The target was a fungal SCP2 domain-containing protein.

Target sequence: MSDLKVDGFKASEIIAQLRVAFDGFTDAQRQSQIKKTNGVFELRITNGNKQEAVWTIDMKEKGAVYKGPAQSKPGVVLVMSDDTFVNLSEGKLDGQKAFMTGKLKTKGNAMLAVKLTPLLEIAKAKAKL

Starting nanobody, numbered sequentially along the chain: QVQLVESGGGLVQAGGSLRLSCAASGFTDRIGTMAWFRRAPGKEREFVAAIDFLFGQTFYTDSVKGRFTISRDHAKNTVSLQMNSLRPEDTAVYYCAASEWSGPLTRPEEYEYWGQGTRVTVSA

Here is the predicted structure of the unmutated complex.
Amino acid sequence: MSDLKVDGFKASEIIAQLRVAFDGFTDAQRQSQIKKTNGVFELRITNGNKQEAVWTIDMKEKGAVYKGPAQSKPGVVLVMSDDTFVNLSEGKLDGQKAFMTGKLKTKGNAMLAVKLTPLLEIAKAKAKL
Amino acid sequence: QVQLVESGGGLVQAGGSLRLSCAASGFTDRIGTMAWFRRAPGKEREFVAAIDFLFGQTFYTDSVKGRFTISRDHAKNTVSLQMNSLRPEDTAVYYCAASEWSGPLTRPEEYEYWGQGTRVTVSA
Repeated sequence: MSDLKVDGFKASEIIAQLRVAFDGFTDAQRQSQIKKTNGVFELRITNGNKQEAVWTIDMKEKGAVYKGPAQSKPGVVLVMSDDTFVNLSEGKLDGQKAFMTGKLKTKGNAMLAVKLTPLLEIAKAKAKL
Repeated sequence: QVQLVESGGGLVQAGGSLRLSCAASGFTDRIGTMAWFRRAPGKEREFVAAIDFLFGQTFYTDSVKGRFTISRDHAKNTVSLQMNSLRPEDTAVYYCAASEWSGPLTRPEEYEYWGQGTRVTVSA
């Protein structure tokens, strides 16, 4: 948990909750989510002090979350501010609106990019239990 | 590699219409945005229109809004530019471009792949 935390980023807590949810999956649940998502997300997040932090969500091999860039070519790279990530994860900002207003940029597989929000919702629901 | 081939250029009278097409081939599943740029004689390339592949959002430079429409035929890997109410100022070589990034990409350096261009001439 603390190895995911980057001071000055609200995204740290959301990403840590995602790892907790993944760690709570049975092997069968984890493999089901890996098959459904089948991709690697690299998140490049910038805070209000123009600092950047990078996290990787690997839902292709292990169902793992780690700090830093993807070890191999990610399926998609997502670039956004810390506030944008929080608002998307809380449902306060629609992904299409974020994209239209330049708050979200992606590189790579666009179909994979749209799977991030449902994945965060699954993690949020599991963390409540 | 992605290859882009433009077509549909030509000569048209002011007020007329043309439809440009850009066919993409190669590793097209990595494309996140396609766009049209144009270069008038003696000028640098300028942004005309783009369509992103994530949400299908379209972006236009102000001088073409309401006259030009960019669209994508996903089944044919083709992006088109319908140009209506053409003016002599629209005379240029039109270039198709593609980027692996999705976003409101209006700068030429944001695009990795370029076509050879198709000439559009609008006579007074």

All structures and changes in binding described here were predicted by computation, and none was measured.

## Candidate 1: F55E and S102I

In the starting nanobody, F55 of CDR2 lay against target G95, Q96 and F99, while S102 of CDR3 touched F99 and shared a backbone hydrogen bond with target T106. The variant carrying F55E and S102I was assessed, and the predicted effect was strongly detrimental. No reliable binding arrangement emerged. Placing a carboxylate beside an aromatic target residue may have been costly, but the effects of the two mutations could not be separated.

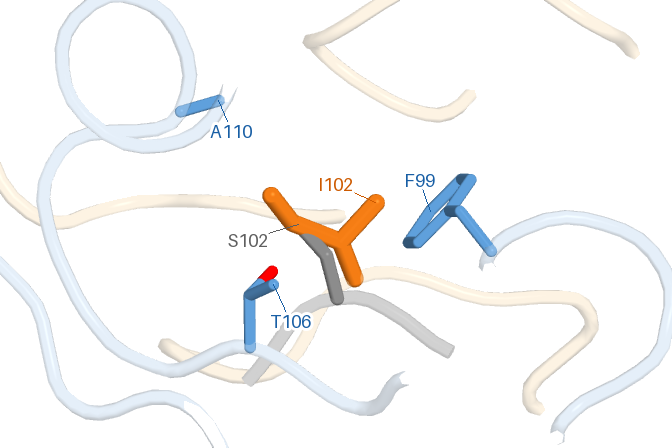
S102I is shown with target F99, T106 and A110, with the old side chain in gray, the new one in orange and target residues in blue. Throughout, dashed lines are the polar contacts of just the one model drawn; a bond that most other predictions lack is treated as absent in the text.

## Candidate 2: F55D

F55D alone replaced the ring that met target G95, Q96 and F99 with a short acidic side chain. According to the model, it probably lowered affinity sharply. The nanobody could not be placed with confidence, which suggested that this largely helical patch depended on a nonpolar partner at binder position 55.

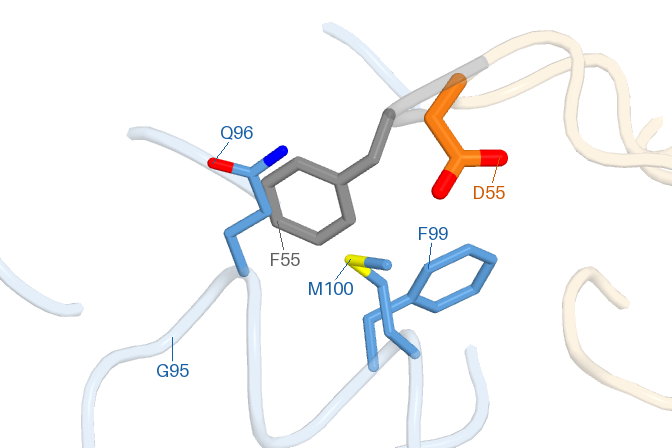
F55D is shown beside target G95, Q96, F99 and M100.

## Candidate 3: D52F and F55E

D52F and F55E moved an aromatic ring to CDR2 position 52 and an acid to position 55, both of which had contacted target F99. The pair was flagged as probably binding more loosely than the parent. The modelled complex was too uncertain for contacts to be assigned, but a ring at position 52 apparently did not make up for the one removed.

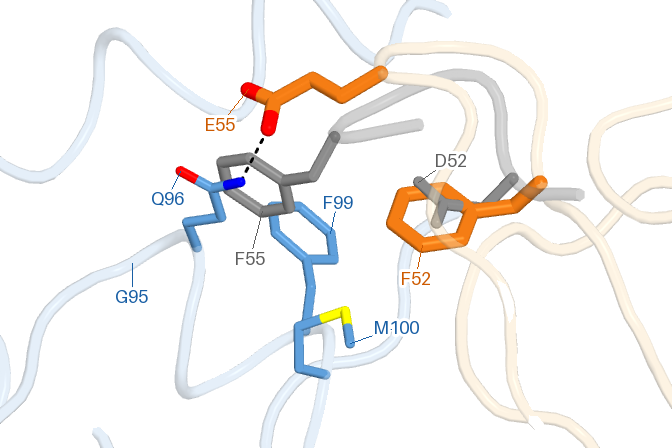
D52F and F55E are shown with target G95, Q96, F99 and M100.

## Candidate 4: F55N

F55N substituted a neutral amide for the ring adjoining target G95, Q96 and F99. With this modification, predicted affinity fell, and again no dependable pose was found. The loss was smaller than with the similarly sized aspartate, suggesting that removing the ring carried one cost and adding a negative charge another.

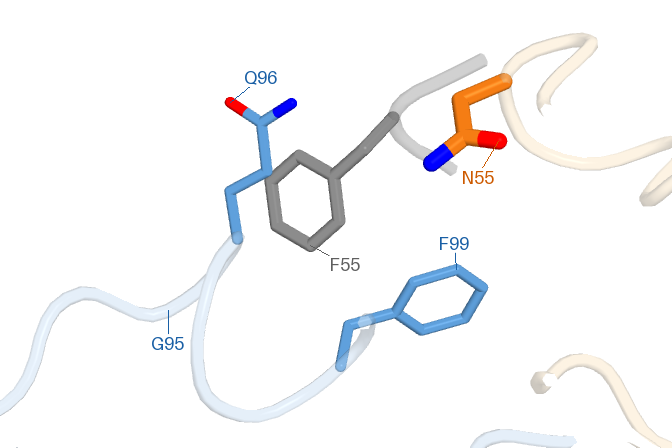
F55N is shown next to target G95, Q96 and F99.

## Candidate 5: E100W and W101Y

E100W and W101Y altered neighbouring CDR3 residues. E100 had touched target K107 and formed a backbone hydrogen bond with G108, while W101 had covered the target strand residues V79, K105, T106 and K107. Relative to the parent, the predicted outcome was a loss, and the binding geometry was unresolved. Tyrosine may have covered the strands less fully, or removing the acid near K107 may have mattered.

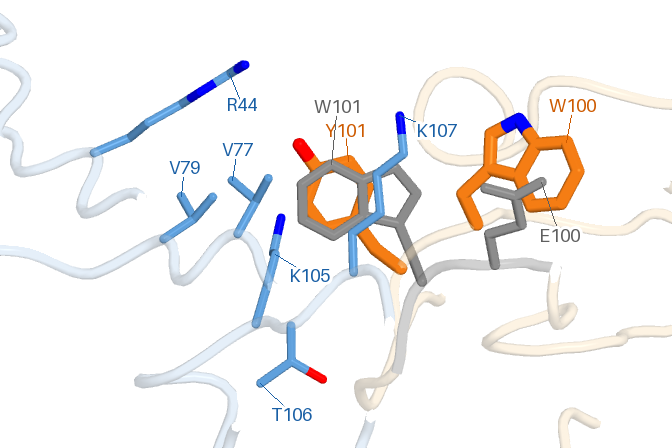
E100W and W101Y are shown with target R44, V77, V79, K105, T106 and K107.

## Candidate 6: F53W

F53W enlarged a CDR2 ring that only grazed target A110. On evaluation, the mutation was predicted to be inconsequential, and the starting design remained the parent. Tryptophan made the same marginal contact, so its extra surface probably found little to bury.

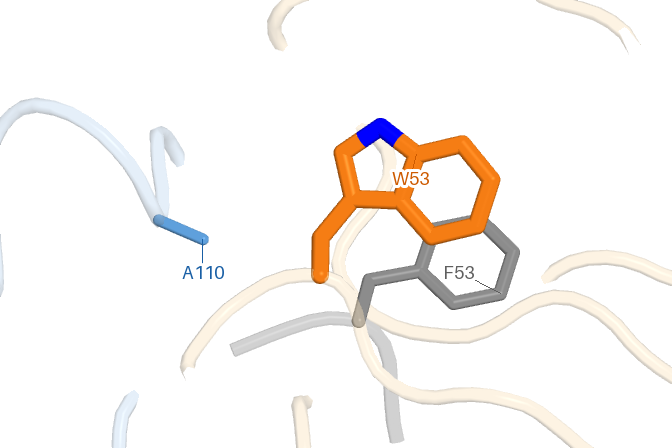
F53W is shown near target A110.

## Candidate 7: L54Y and Q57N

L54Y and Q57N both lay in CDR2, where L54 had contacted target F99, A110 and V114, and Q57 had rested on target M100. The model indicated that the pair probably raised affinity, and this candidate became the parent.

Y54 formed a hydrogen bond to the backbone of target G108 and lay along G108, N109 and A110. N57 kept the M100 contact and added a hydrogen bond to target Q96. Binder F55 also exchanged its contacts with G95 and Q96 for target A110, M111 and V114. The new hydrogen bonds and the more hydrophobic setting of F55 plausibly contributed, although neither mutation could be credited alone.

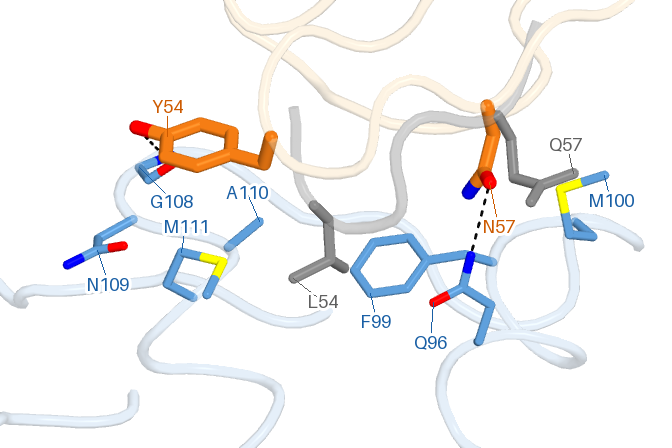
L54Y and Q57N are shown among target Q96, F99, M100, G108, N109, A110 and M111.

## Candidate 8: P104R

P104R replaced a CDR3 proline that touched G102 in a target loop. The variant was marked as a probably tighter binder than the parent and was carried forward. R104 retained that contact and also reached target T101 at the end of the adjoining helix. No salt bridge appeared, so the benefit may have come from the reach of arginine more than from its charge.

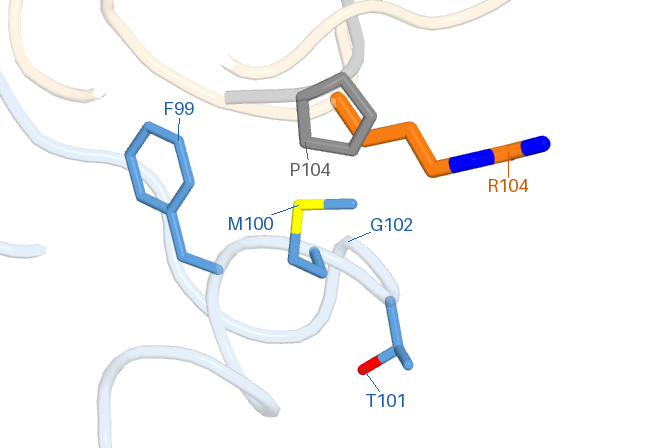
P104R is shown with target F99, M100, T101 and G102.

## Candidate 9: Y54V and S102F

Y54V shortened the residue that hydrogen-bonded to target G108 and touched N109 and A110, while S102F enlarged the one beside target F99 and T106. With these changes, computed affinity fell steeply.

V54 kept only the A110 contact. F102 preserved the backbone bond to T106 and pressed against F99, T106 and A110. Binder F55 traded A110 for target Q96, and binder L105 met target K105. Loss of the tyrosine hydrogen bond was one plausible cause, and crowding by F102 around A110 was another.

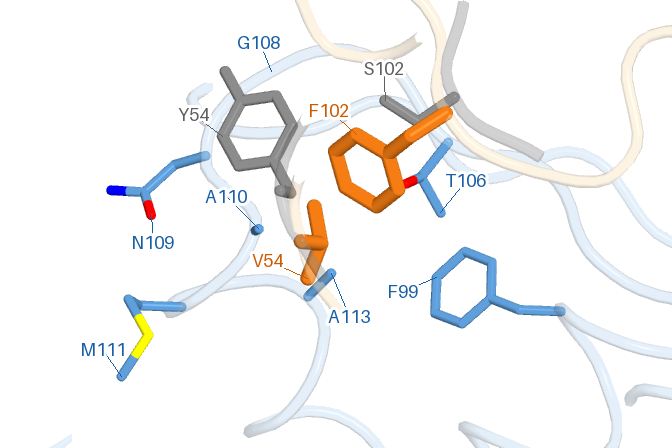
Y54V and S102F are shown with target residues including F99, T106, G108, N109 and A110.

## Candidate 10: R30S

R30S removed a CDR1 arginine that had initially sat near the like-charged target K73 but had no persistent target contact in the parent. The predicted result was a gain over the parent, and the mutation was retained. S30 made no lasting contact either, but its neighbour D29 now formed a salt bridge with K73. Removing the positive charge probably left the aspartate freer to pair with the lysine.

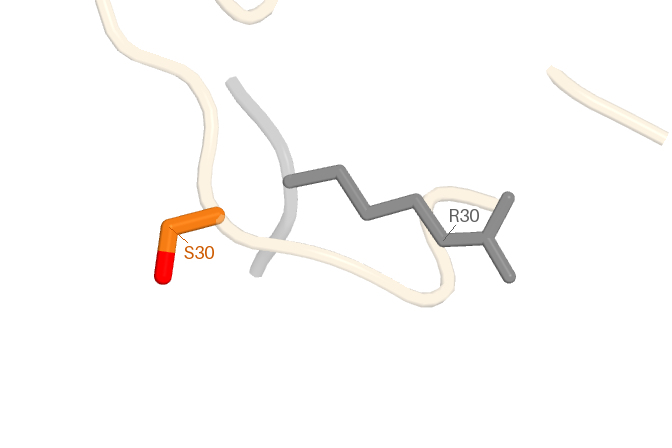
R30S is shown alone, with no target residue close enough to be drawn.

## Candidate 11: W101R and R104F

W101R and R104F altered CDR3, where W101 had spanned target V77, V79, K105, T106 and K107, and R104 had met target T101 and G102. The computed verdict on the pair was severely detrimental. No trustworthy complex was obtained. Arginine seemed poorly suited to a surface of valines and lysines, although R104F could have shared responsibility.

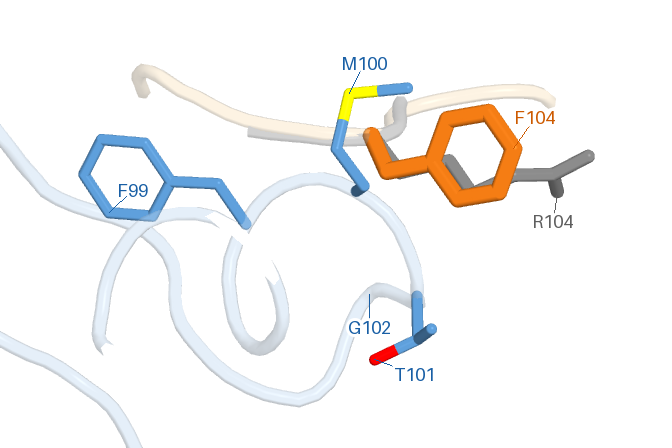
R104F is shown with target F99, M100, T101 and G102, with the variant laid onto the parent's pose.

## Candidate 12: R104V

R104V put a short, branched side chain in place of the arginine contacting target T101 and G102. By the model's estimate, it probably reduced affinity. V104 touched only G102, and contacts were also lost between binder Y54 and target N109 and between binder F59 and target M100. Like proline, valine appeared too short to reach T101.

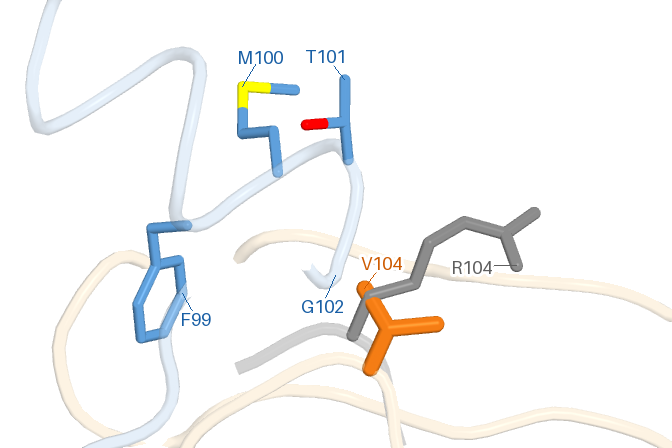
R104V is shown beside target F99, M100, T101 and G102.

## Candidate 13: S102L

S102L changed a CDR3 serine whose only steady interaction in the parent was its backbone hydrogen bond with target T106. The variant was judged probably indistinguishable from the parent in predicted binding and was not kept. L102 maintained the bond and touched target F99, but binder Y54 lost N109, and binder F55 exchanged A110 for Q96. These changes may have cancelled out, while the main-chain bond did not require serine.

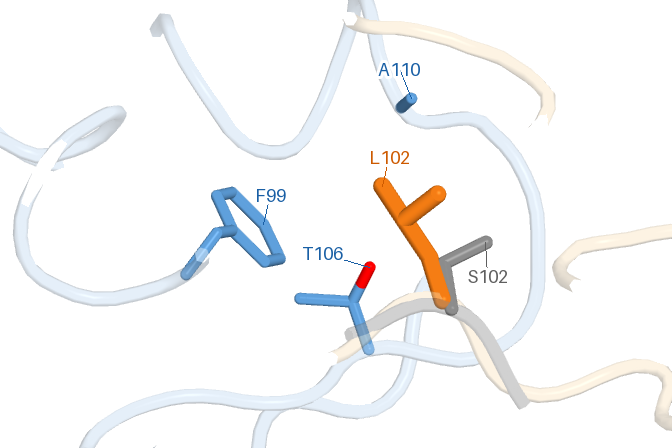
S102L is shown with target F99, T106 and A110.

## Candidate 14: W101K and S102V

W101K replaced the indole lying across target V77, V79 and K105 to K107, and S102V altered the residue bonded to the T106 backbone. In the nanobody so modified, expected affinity dropped greatly, and no convincing pose remained. Lysine would have sacrificed a broad nonpolar face and brought positive charge near two target lysines, though the contribution of V102 was not isolated.

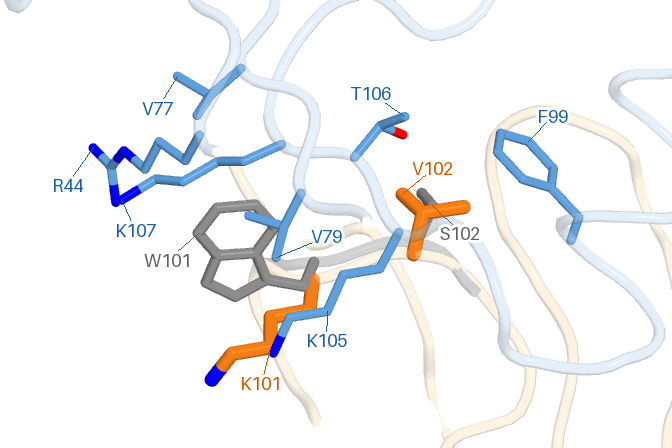
W101K and S102V are shown on the parent's pose with target R44, V77, V79, F99, K105, T106 and K107.

## Candidate 15: W101N

W101N alone introduced a small neutral amide where tryptophan had covered target V77, V79 and K105 to K107. Compared with the parent, the predicted outcome was a large loss. The interface could not be modelled reliably. Because no charge was added, the result suggested that the large aromatic surface itself mattered, consistent with every other candidate that replaced W101.

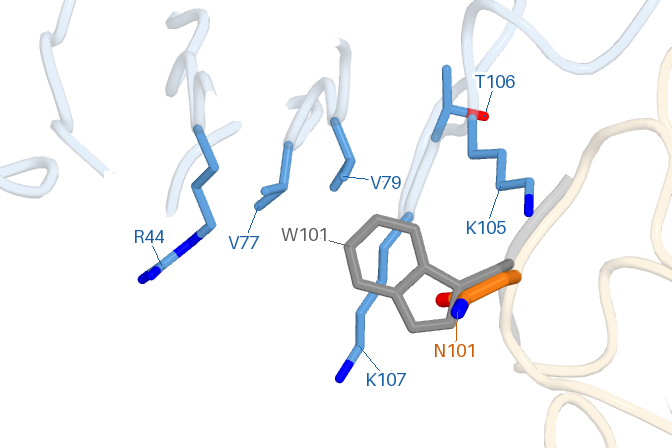
W101N is shown with target R44, V77, V79, K105, T106 and K107.

## The resulting design and the target's preferences

The best design was candidate 10, which carried R30S, L54Y, Q57N and P104R. It was predicted to bind far better than the starting nanobody, with moderate confidence in its modelled interface.

Final sequence: QVQLVESGGGLVQAGGSLRLSCAASGFTDSIGTMAWFRRAPGKEREFVAAIDFYFGNTFYTDSVKGRFTISRDHAKNTVSLQMNSLRPEDTAVYYCAASEWSGRLTRPEEYEYWGQGTRVTVSA

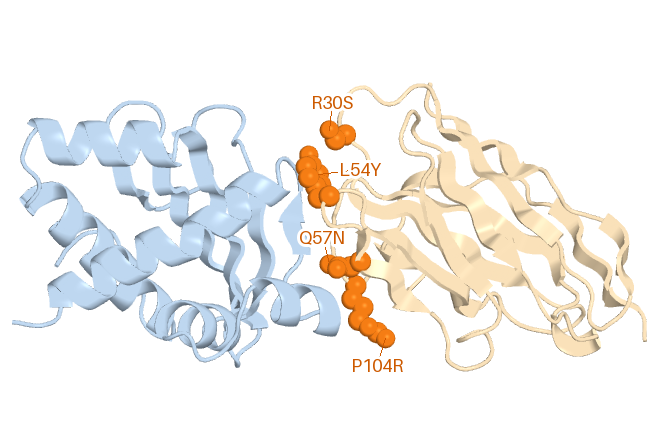
The whole final complex is shown with the target in pale blue, the binder in pale orange and the side chains that differ from the start as orange spheres.

The predictions favored a binder with two aromatic anchors: W101 across the target strands bearing V77, V79 and K105 to K107, and F55 against the helical target residues F99, A110 and M111. Around these, they favored polar groups with defined partners. Y54 and N57, introduced together, hydrogen-bonded to the target G108 backbone and to Q96, with binder N57 and F59 both resting on target M100. The acidic binder residues D29 and E100 paired with target K73 and K107, respectively. At binder position 104, the long arginine that reached T101 was preferred to proline or valine, whereas position 102 bonded to T106 through its backbone and accepted serine or leucine.

The predictions argued against polar or charged replacements for either anchor, and against arginine at position 30, beside D29. Shortening Y54 while placing a ring at position 102 was strongly disfavored, and enlarging the peripheral F53 offered no expected benefit.